Researcher: This site on a Fic family protein from Bacteroidales poses a mixed problem: a binder must cover aromatic and aliphatic side chains while satisfying the acidic groups beside them. Our binder is a nanobody, numbered sequentially along its chain.

Target: MLIQKMEDSYMTMRDMADVCDIKDLKYFRESYIIPPLEDELIERLYSNQPKHPKQKYRLTEAAKEWLTGKN

Starting nanobody: DVQLQESGGGSVQAGGSLTLSCTASGLTSSNPVMGWYRQAPGKERELIATILSRGVTYYKDSVQGRFIITRDNTGDNTKSTVTLQMNRLKPEDTAVYYCNTFRFRTGEDTWGQGTRVTVSS

Modeller: All structures here are computer models, and the binding effects are predicted from them, not measured. At the start, the binder's CDR2 loop lies against target P35, E38 and D39, CDR3 meets target E40 and L41, and both loop and framework residues surround target W66. Residues belong to the binder unless marked as the target's.

Researcher: Y58 in CDR2 rests against target M1, I3 and Y32 and hydrogen-bonds to the backbone of target S31. What affinity change is expected for Y58G?

Modeller: A predicted increase, making this mutant the current lead. Glycine only grazes target M1, while T50 gains contact with that residue and Y37 with target W66. Removing the ring may let the binder settle differently, though the lost contacts alone would suggest a cost.

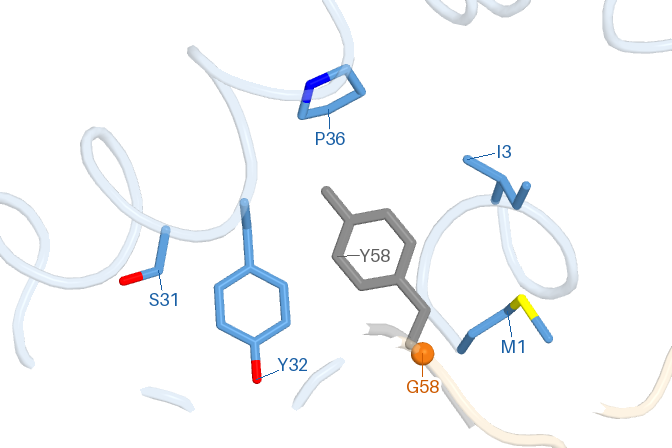
Y58G near target M1, I3, S31 and Y32, with the old side chain gray, the new residue orange and target residues blue. Only one of the repeated predictions is pictured each time, with dashes for its possible hydrogen bonds; some don't hold up in repeat predictions, and the text doesn't count them.

Researcher: S53 hydrogen-bonds to target D39 through both backbone and side chain. Describe how S53T binds compared with the current lead.

Modeller: Much more weakly, by prediction, and without a reliable placement on the target. Threonine keeps the hydroxyl, so its extra methyl may be awkward in this particular version of the loop.

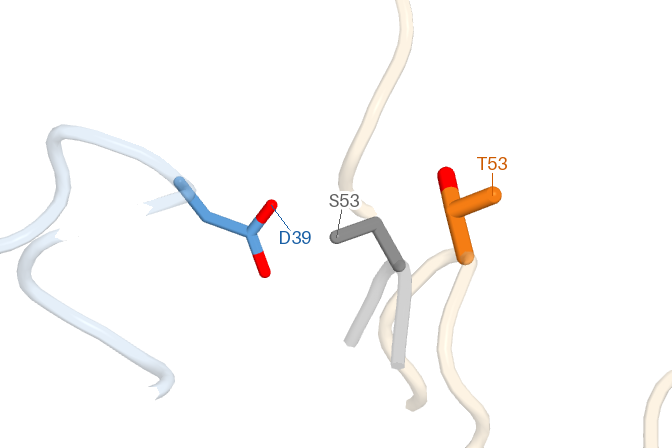
S53T laid onto the earlier design's pose, beside target D39.

Researcher: M34 and T101 only brush target W66, while F102 contacts target E40, L41, A62, A63 and W66. Does M34R+T101P+F102Y weaken or strengthen the grip?

Modeller: Neither; the predicted grip is essentially unchanged, and the lead stays. Y102 keeps those contacts and adds hydrogen bonds to target T60 and the backbone of target E40 and A63. These may merely repay the cost of taking a hydroxyl out of water, or the other replacements may offset them.

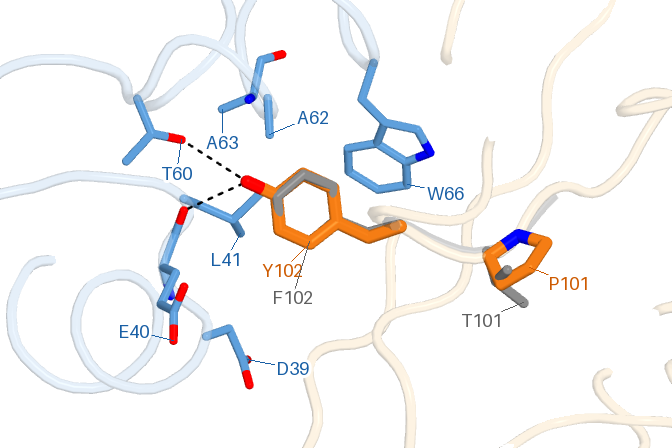
F102Y and T101P with target E40, T60, A63 and W66.

Researcher: G35 lies at the fringe of target W66, S53 bonds to target D39, and Y59 shares a backbone hydrogen bond with target M1. Is G35S+S53Y+Y59Q harmful or helpful?

Modeller: Very harmful, the prediction suggests. The binder sits differently, with Y53 against target P35, P36 and L41 and still bonded to target D39, while Q59 loses steady contact. The bulky tyrosine may force the shift, but its effect is not isolated.

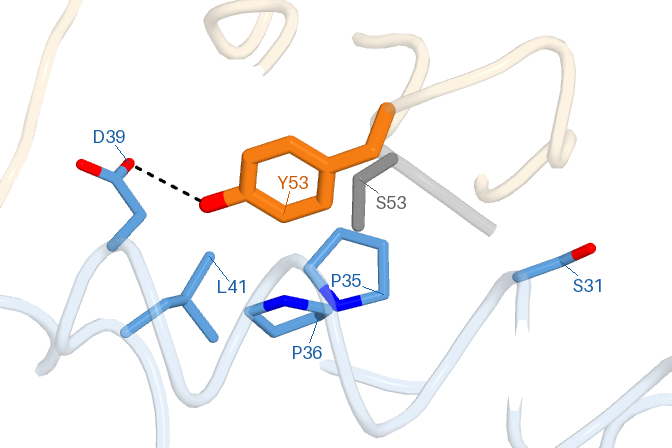
S53Y with target P35, P36, D39 and L41, the old binder laid onto the new pose.

Researcher: T50 touches target M1 and W66, F102 covers the patch around target A62 and W66, and R103 forms a salt bridge with target E40. Would T50K+F102A+R103N be worth keeping?

Modeller: No, predicted binding declines sharply, and no dependable complex emerges. Placing a charge against nonpolar groups, deleting a ring and removing a salt bridge could each contribute.

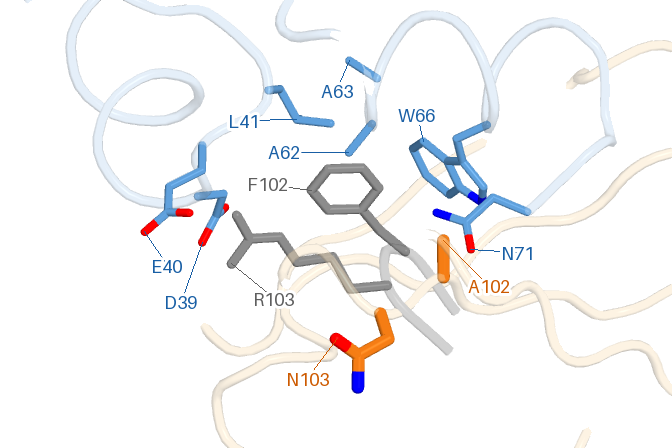
F102A and R103N laid onto the earlier design's pose, near target E40, A62 and W66.

Researcher: Take R103N alone, replacing that partner of target E40. Does this mutant bind more tightly or more loosely than the current lead?

Modeller: Far more loosely in the prediction, with its position on the target uncertain. This replacement suffices for a large loss, perhaps because positive charge matters near an acidic surface.

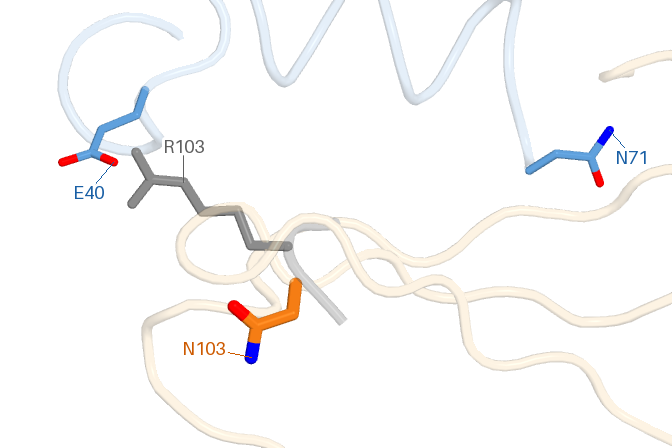
R103N with target E40 and N71.

Researcher: S53 bonds to target D39, R54 touches target P35 and pairs with target E38, and F102 lies against the target W66 patch. What affinity change is expected for S53M+R54K+F102L?

Modeller: A large predicted decrease, with no trustworthy binding geometry. Methionine lacks the hydroxyl, lysine offers fewer hydrogen bonds than arginine, and leucine has no flat aromatic face. Their effects cannot be separated here.

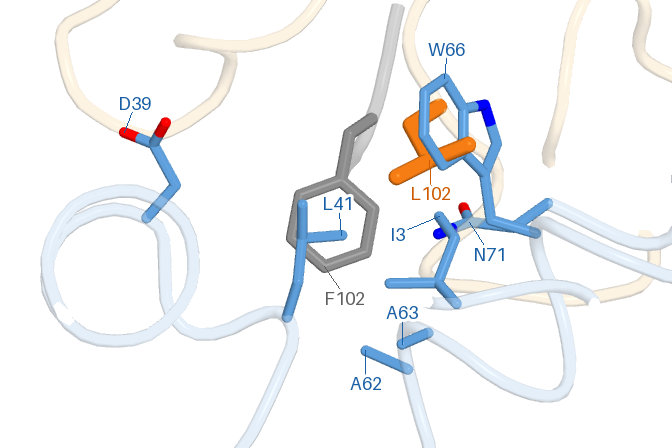
F102L laid onto the earlier design's pose, near target L41, A62, A63 and W66.

Researcher: T50 contacts target M1 and W66, G58 scarcely reaches target M1, and D109 has no consistent partner. Describe how T50S+G58L+D109S binds relative to the current lead.

Modeller: It is predicted to bind more tightly and becomes the lead. S50 still meets target W66, L58 lies against target M1 and Y32, and both S109 and N100 hydrogen-bond to target N71. Added nonpolar contact and these bonds plausibly outweigh lost framework hydrogen bonds to target Q4 and W66, though no single replacement can take the credit.

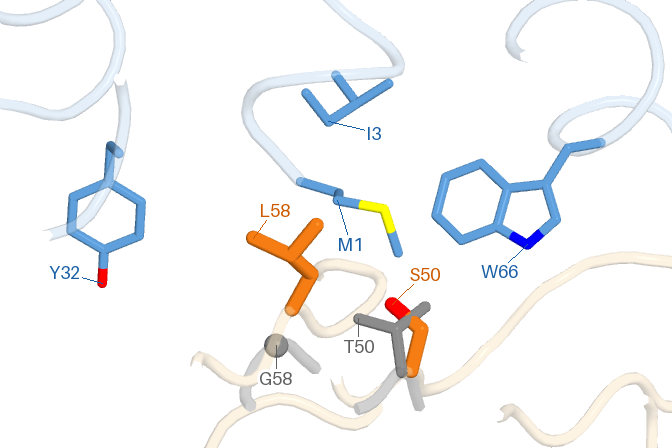
G58L and T50S with target M1, I3, Y32 and W66.

Researcher: Now S53 holds target D39, L58 meets target M1 and Y32, and F102 touches target A62, W66 and N71. Does S53H+L58I+F102S weaken or strengthen the grip?

Modeller: It greatly weakens the predicted grip, leaving no credible docked arrangement. Losing the hydroxyl at 53 and the ring at 102 are plausible causes, although isoleucine's different branching could also matter.

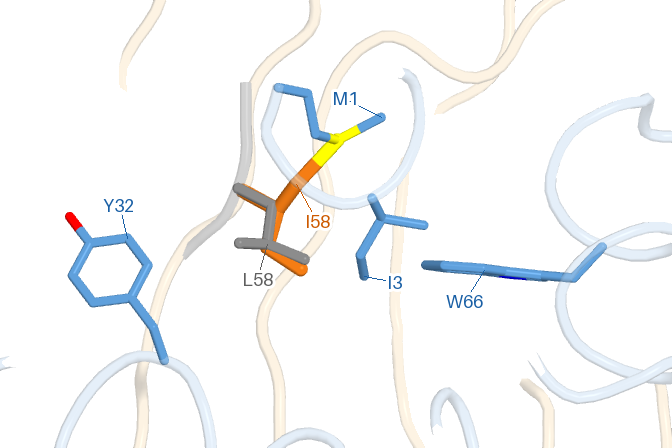
L58I with target M1, I3, Y32 and W66.

Researcher: S50 sits against target W66 and L58 against target M1 and Y32, while R103 has no lasting target contact in this lead. Is S50T+L58F+R103N harmful or helpful?

Modeller: Strongly harmful to modelled binding. T50 still meets target W66, and F58 additionally reaches target L2 and I3, but Y37 loses its packing against target W66 and R54 against target E38. Given its earlier effect, R103N is a suspect.

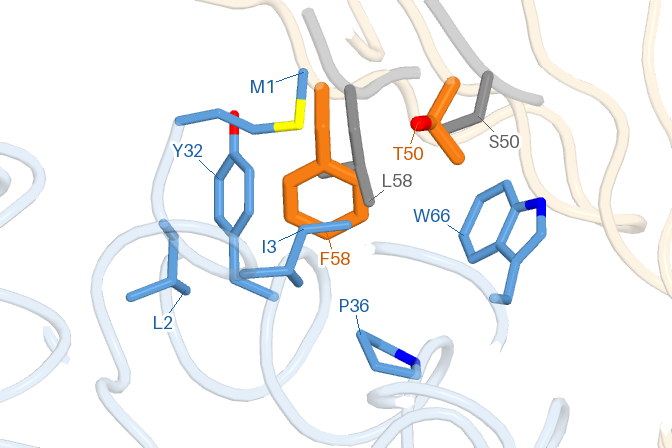
L58F and S50T with target M1, L2, I3, Y32 and W66.

Researcher: S53 hydrogen-bonds to target D39, and N100 and S109 to target N71. Would S53Y+N100I+S109D be worth adopting?

Modeller: No, computed binding falls steeply, and the binder cannot be placed with confidence. Both polar attachments are altered at once: tyrosine may crowd one, while at the other, neither isoleucine nor charged aspartate can donate a side-chain hydrogen bond.

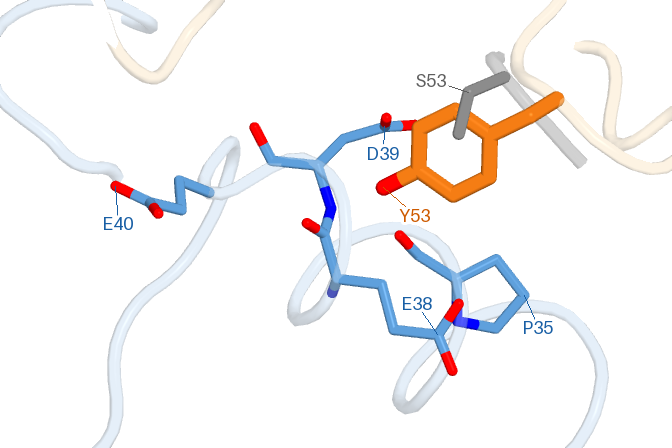
S53Y laid onto the earlier design's pose, near target P35, E38, D39 and E40.

Researcher: N31 in CDR1 makes no persistent contact with the target. Does N31K bind more tightly or more loosely?

Modeller: Neither; it is predicted to bind about as well, so the lead is unchanged. Lysine finds no partner either, which probably explains the tolerance, although L47 loses contact with target M1 and S109 a hydrogen bond to target N71.

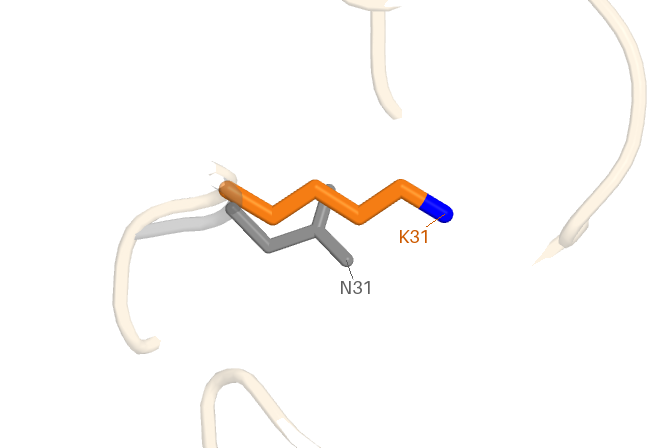
N31K, with no target residue close enough to draw.

Researcher: With R103 lacking a steady target partner in the current lead, what affinity change is expected for R103N alone?

Modeller: Again a large predicted decrease. N103 has no partner either, yet Y37 loses packing against target W66 and N100 its bond to target N71. A direct salt bridge therefore cannot be the whole explanation. Arginine may support the shape of CDR3 or provide longer-range attraction.

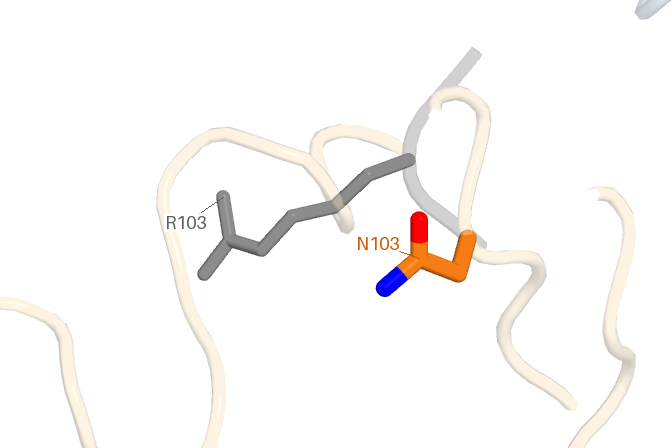
R103N, with no target residue within drawing range.

Researcher: N31 has no regular target contact, S53 bonds to target D39, and T57 just skims target Y32. Describe how N31K+S53T+T57P compares with the current lead.

Modeller: It binds more tightly in the prediction, and all three replacements carry forward. T53 keeps the bonds to target D39, K31 remains free and P57 stays peripheral, so contacts do not explain the gain. S53T alone was very damaging in an earlier lead. Proline might shape CDR2 to accommodate threonine, but the intervening replacements could also matter.

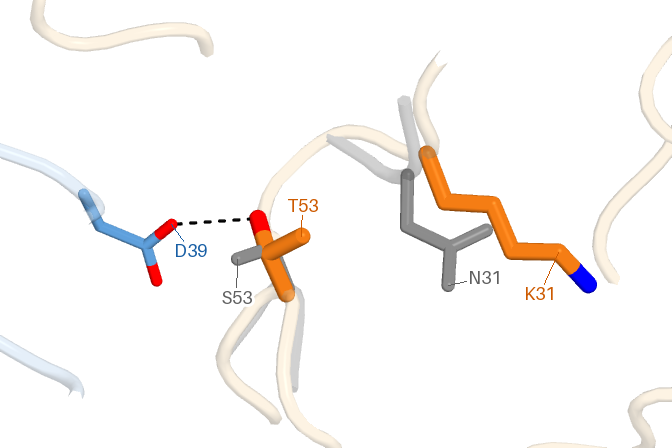
S53T and N31K, with target D39.

Researcher: L52 rests on target P35 and P36, V56 touches target P35, and Y59 hardly meets target M1. Does L52F+V56I+Y59M weaken or strengthen the grip?

Modeller: It weakens the modelled grip greatly. F52 contacts target L41 and W66 instead, and I56 moves to target S31 and Y32, while M59 remains marginal. Both enlarged side chains leave the target prolines, suggesting that the smaller ones fit that stretch of helix better.

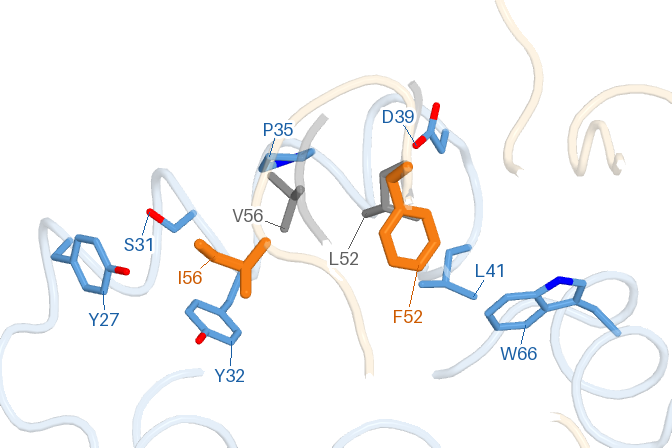
L52F and V56I with target S31, Y32, P35, L41 and W66.

Researcher: L52 covers those same prolines, L58 leans on target Y32, and R105 forms a salt bridge with target E40. Is L52F+L58R+R105K harmful or helpful?

Modeller: Very harmful, according to the prediction. F52 keeps the prolines this time and reaches further, and R58 bonds to the backbone of target S31. However, K105 touches target E40 without the salt bridge, and N100 and S109 lose bonds to target N71. The added contacts apparently cannot compensate.

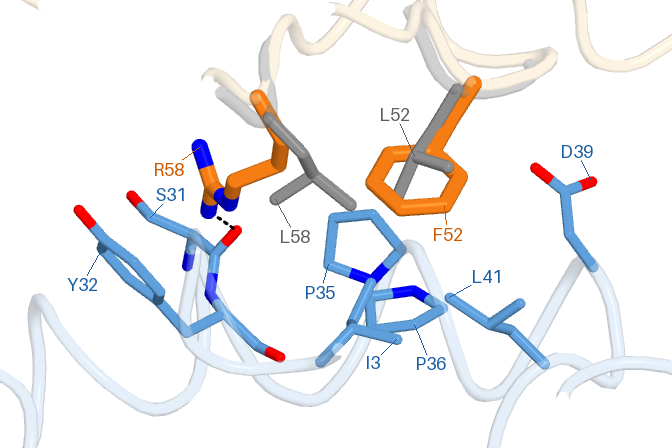
L52F and L58R with target S31, Y32, P35, P36 and L41.

Researcher: N100 hydrogen-bonds to target N71. Would N100S be worth keeping?

Modeller: No, predicted binding declines. Serine makes no steady contact, S109 also loses a bond to target N71, and V33 and Y37 lose packing against target W66. Asparagine's longer reach probably helps hold this network together.

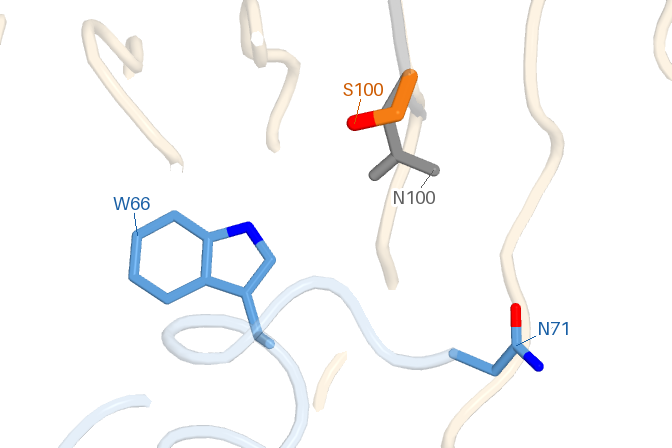
N100S with target W66 and N71.

Researcher: L58 lies against target Y32. Does L58S bind more tightly or more loosely than the current lead?

Modeller: More loosely, by prediction. Serine leaves target Y32 and only brushes target M1, suggesting that leucine's nonpolar contact is useful here. Since glycine earlier outperformed tyrosine, fit seems to matter more than size alone.

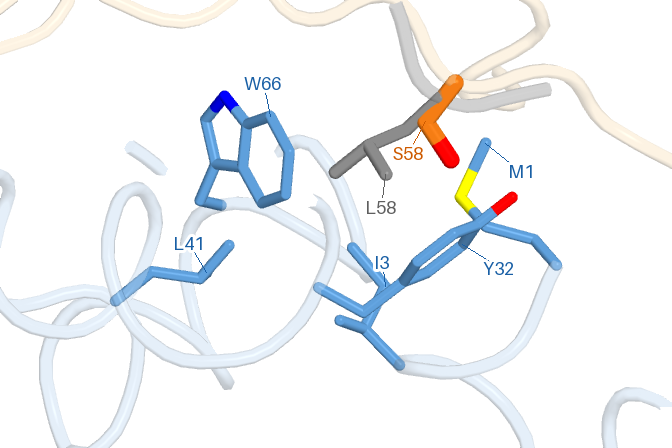
L58S with target M1, I3 and Y32.

Researcher: Which design comes out best overall?

Modeller: The one carrying N31K+T50S+S53T+T57P+Y58L+D109S relative to the start. It is predicted to bind far better than the starting nanobody, with a confidently modelled interface.

Final nanobody: DVQLQESGGGSVQAGGSLTLSCTASGLTSSKPVMGWYRQAPGKERELIASILTRGVPLYKDSVQGRFIITRDNTGDNTKSTVTLQMNRLKPEDTAVYYCNTFRFRTGESTWGQGTRVTVSS

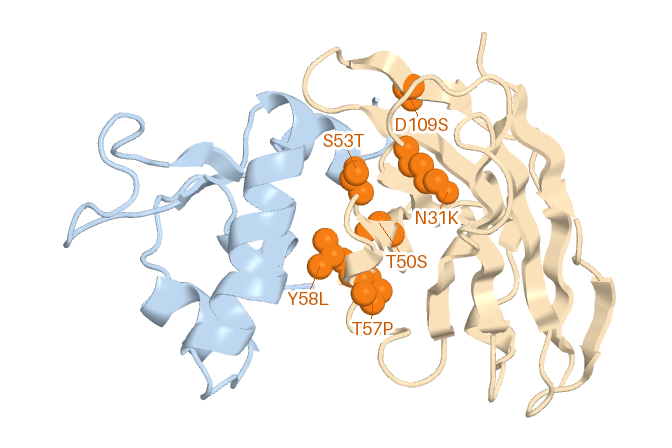
The final complex, with the target pale blue, the binder pale orange and side chains that differ from the start as orange spheres.

Researcher: What does this target want from a binder?

Modeller: The predictions favor a largely nonpolar enclosure for target W66, formed by V33, Y37, L47, a small residue at 50, and aromatic rings at 102 and 104. Beside it, they favor modest aliphatic side chains: L52 and V56 on the target's proline patch, and L58 against target Y32.

Around that core, they favor specific polar partners. A small hydroxyl residue at 53 holds target D39, with the choice of serine or threonine depending on the surrounding sequence. R54 and R105 pair with target E38 and E40, D61 pairs with target K5, and N100 and S109 hydrogen-bond to target N71. Arginine is favored at 103 even without a steady contact.

The clearest replacements to avoid are R103N, N100S and L58S, each predicted to weaken binding on its own. Bulky residues at 53, phenylalanine at 52 and nonaromatic residues at 102 also look unfavorable, though they appear only alongside other replacements.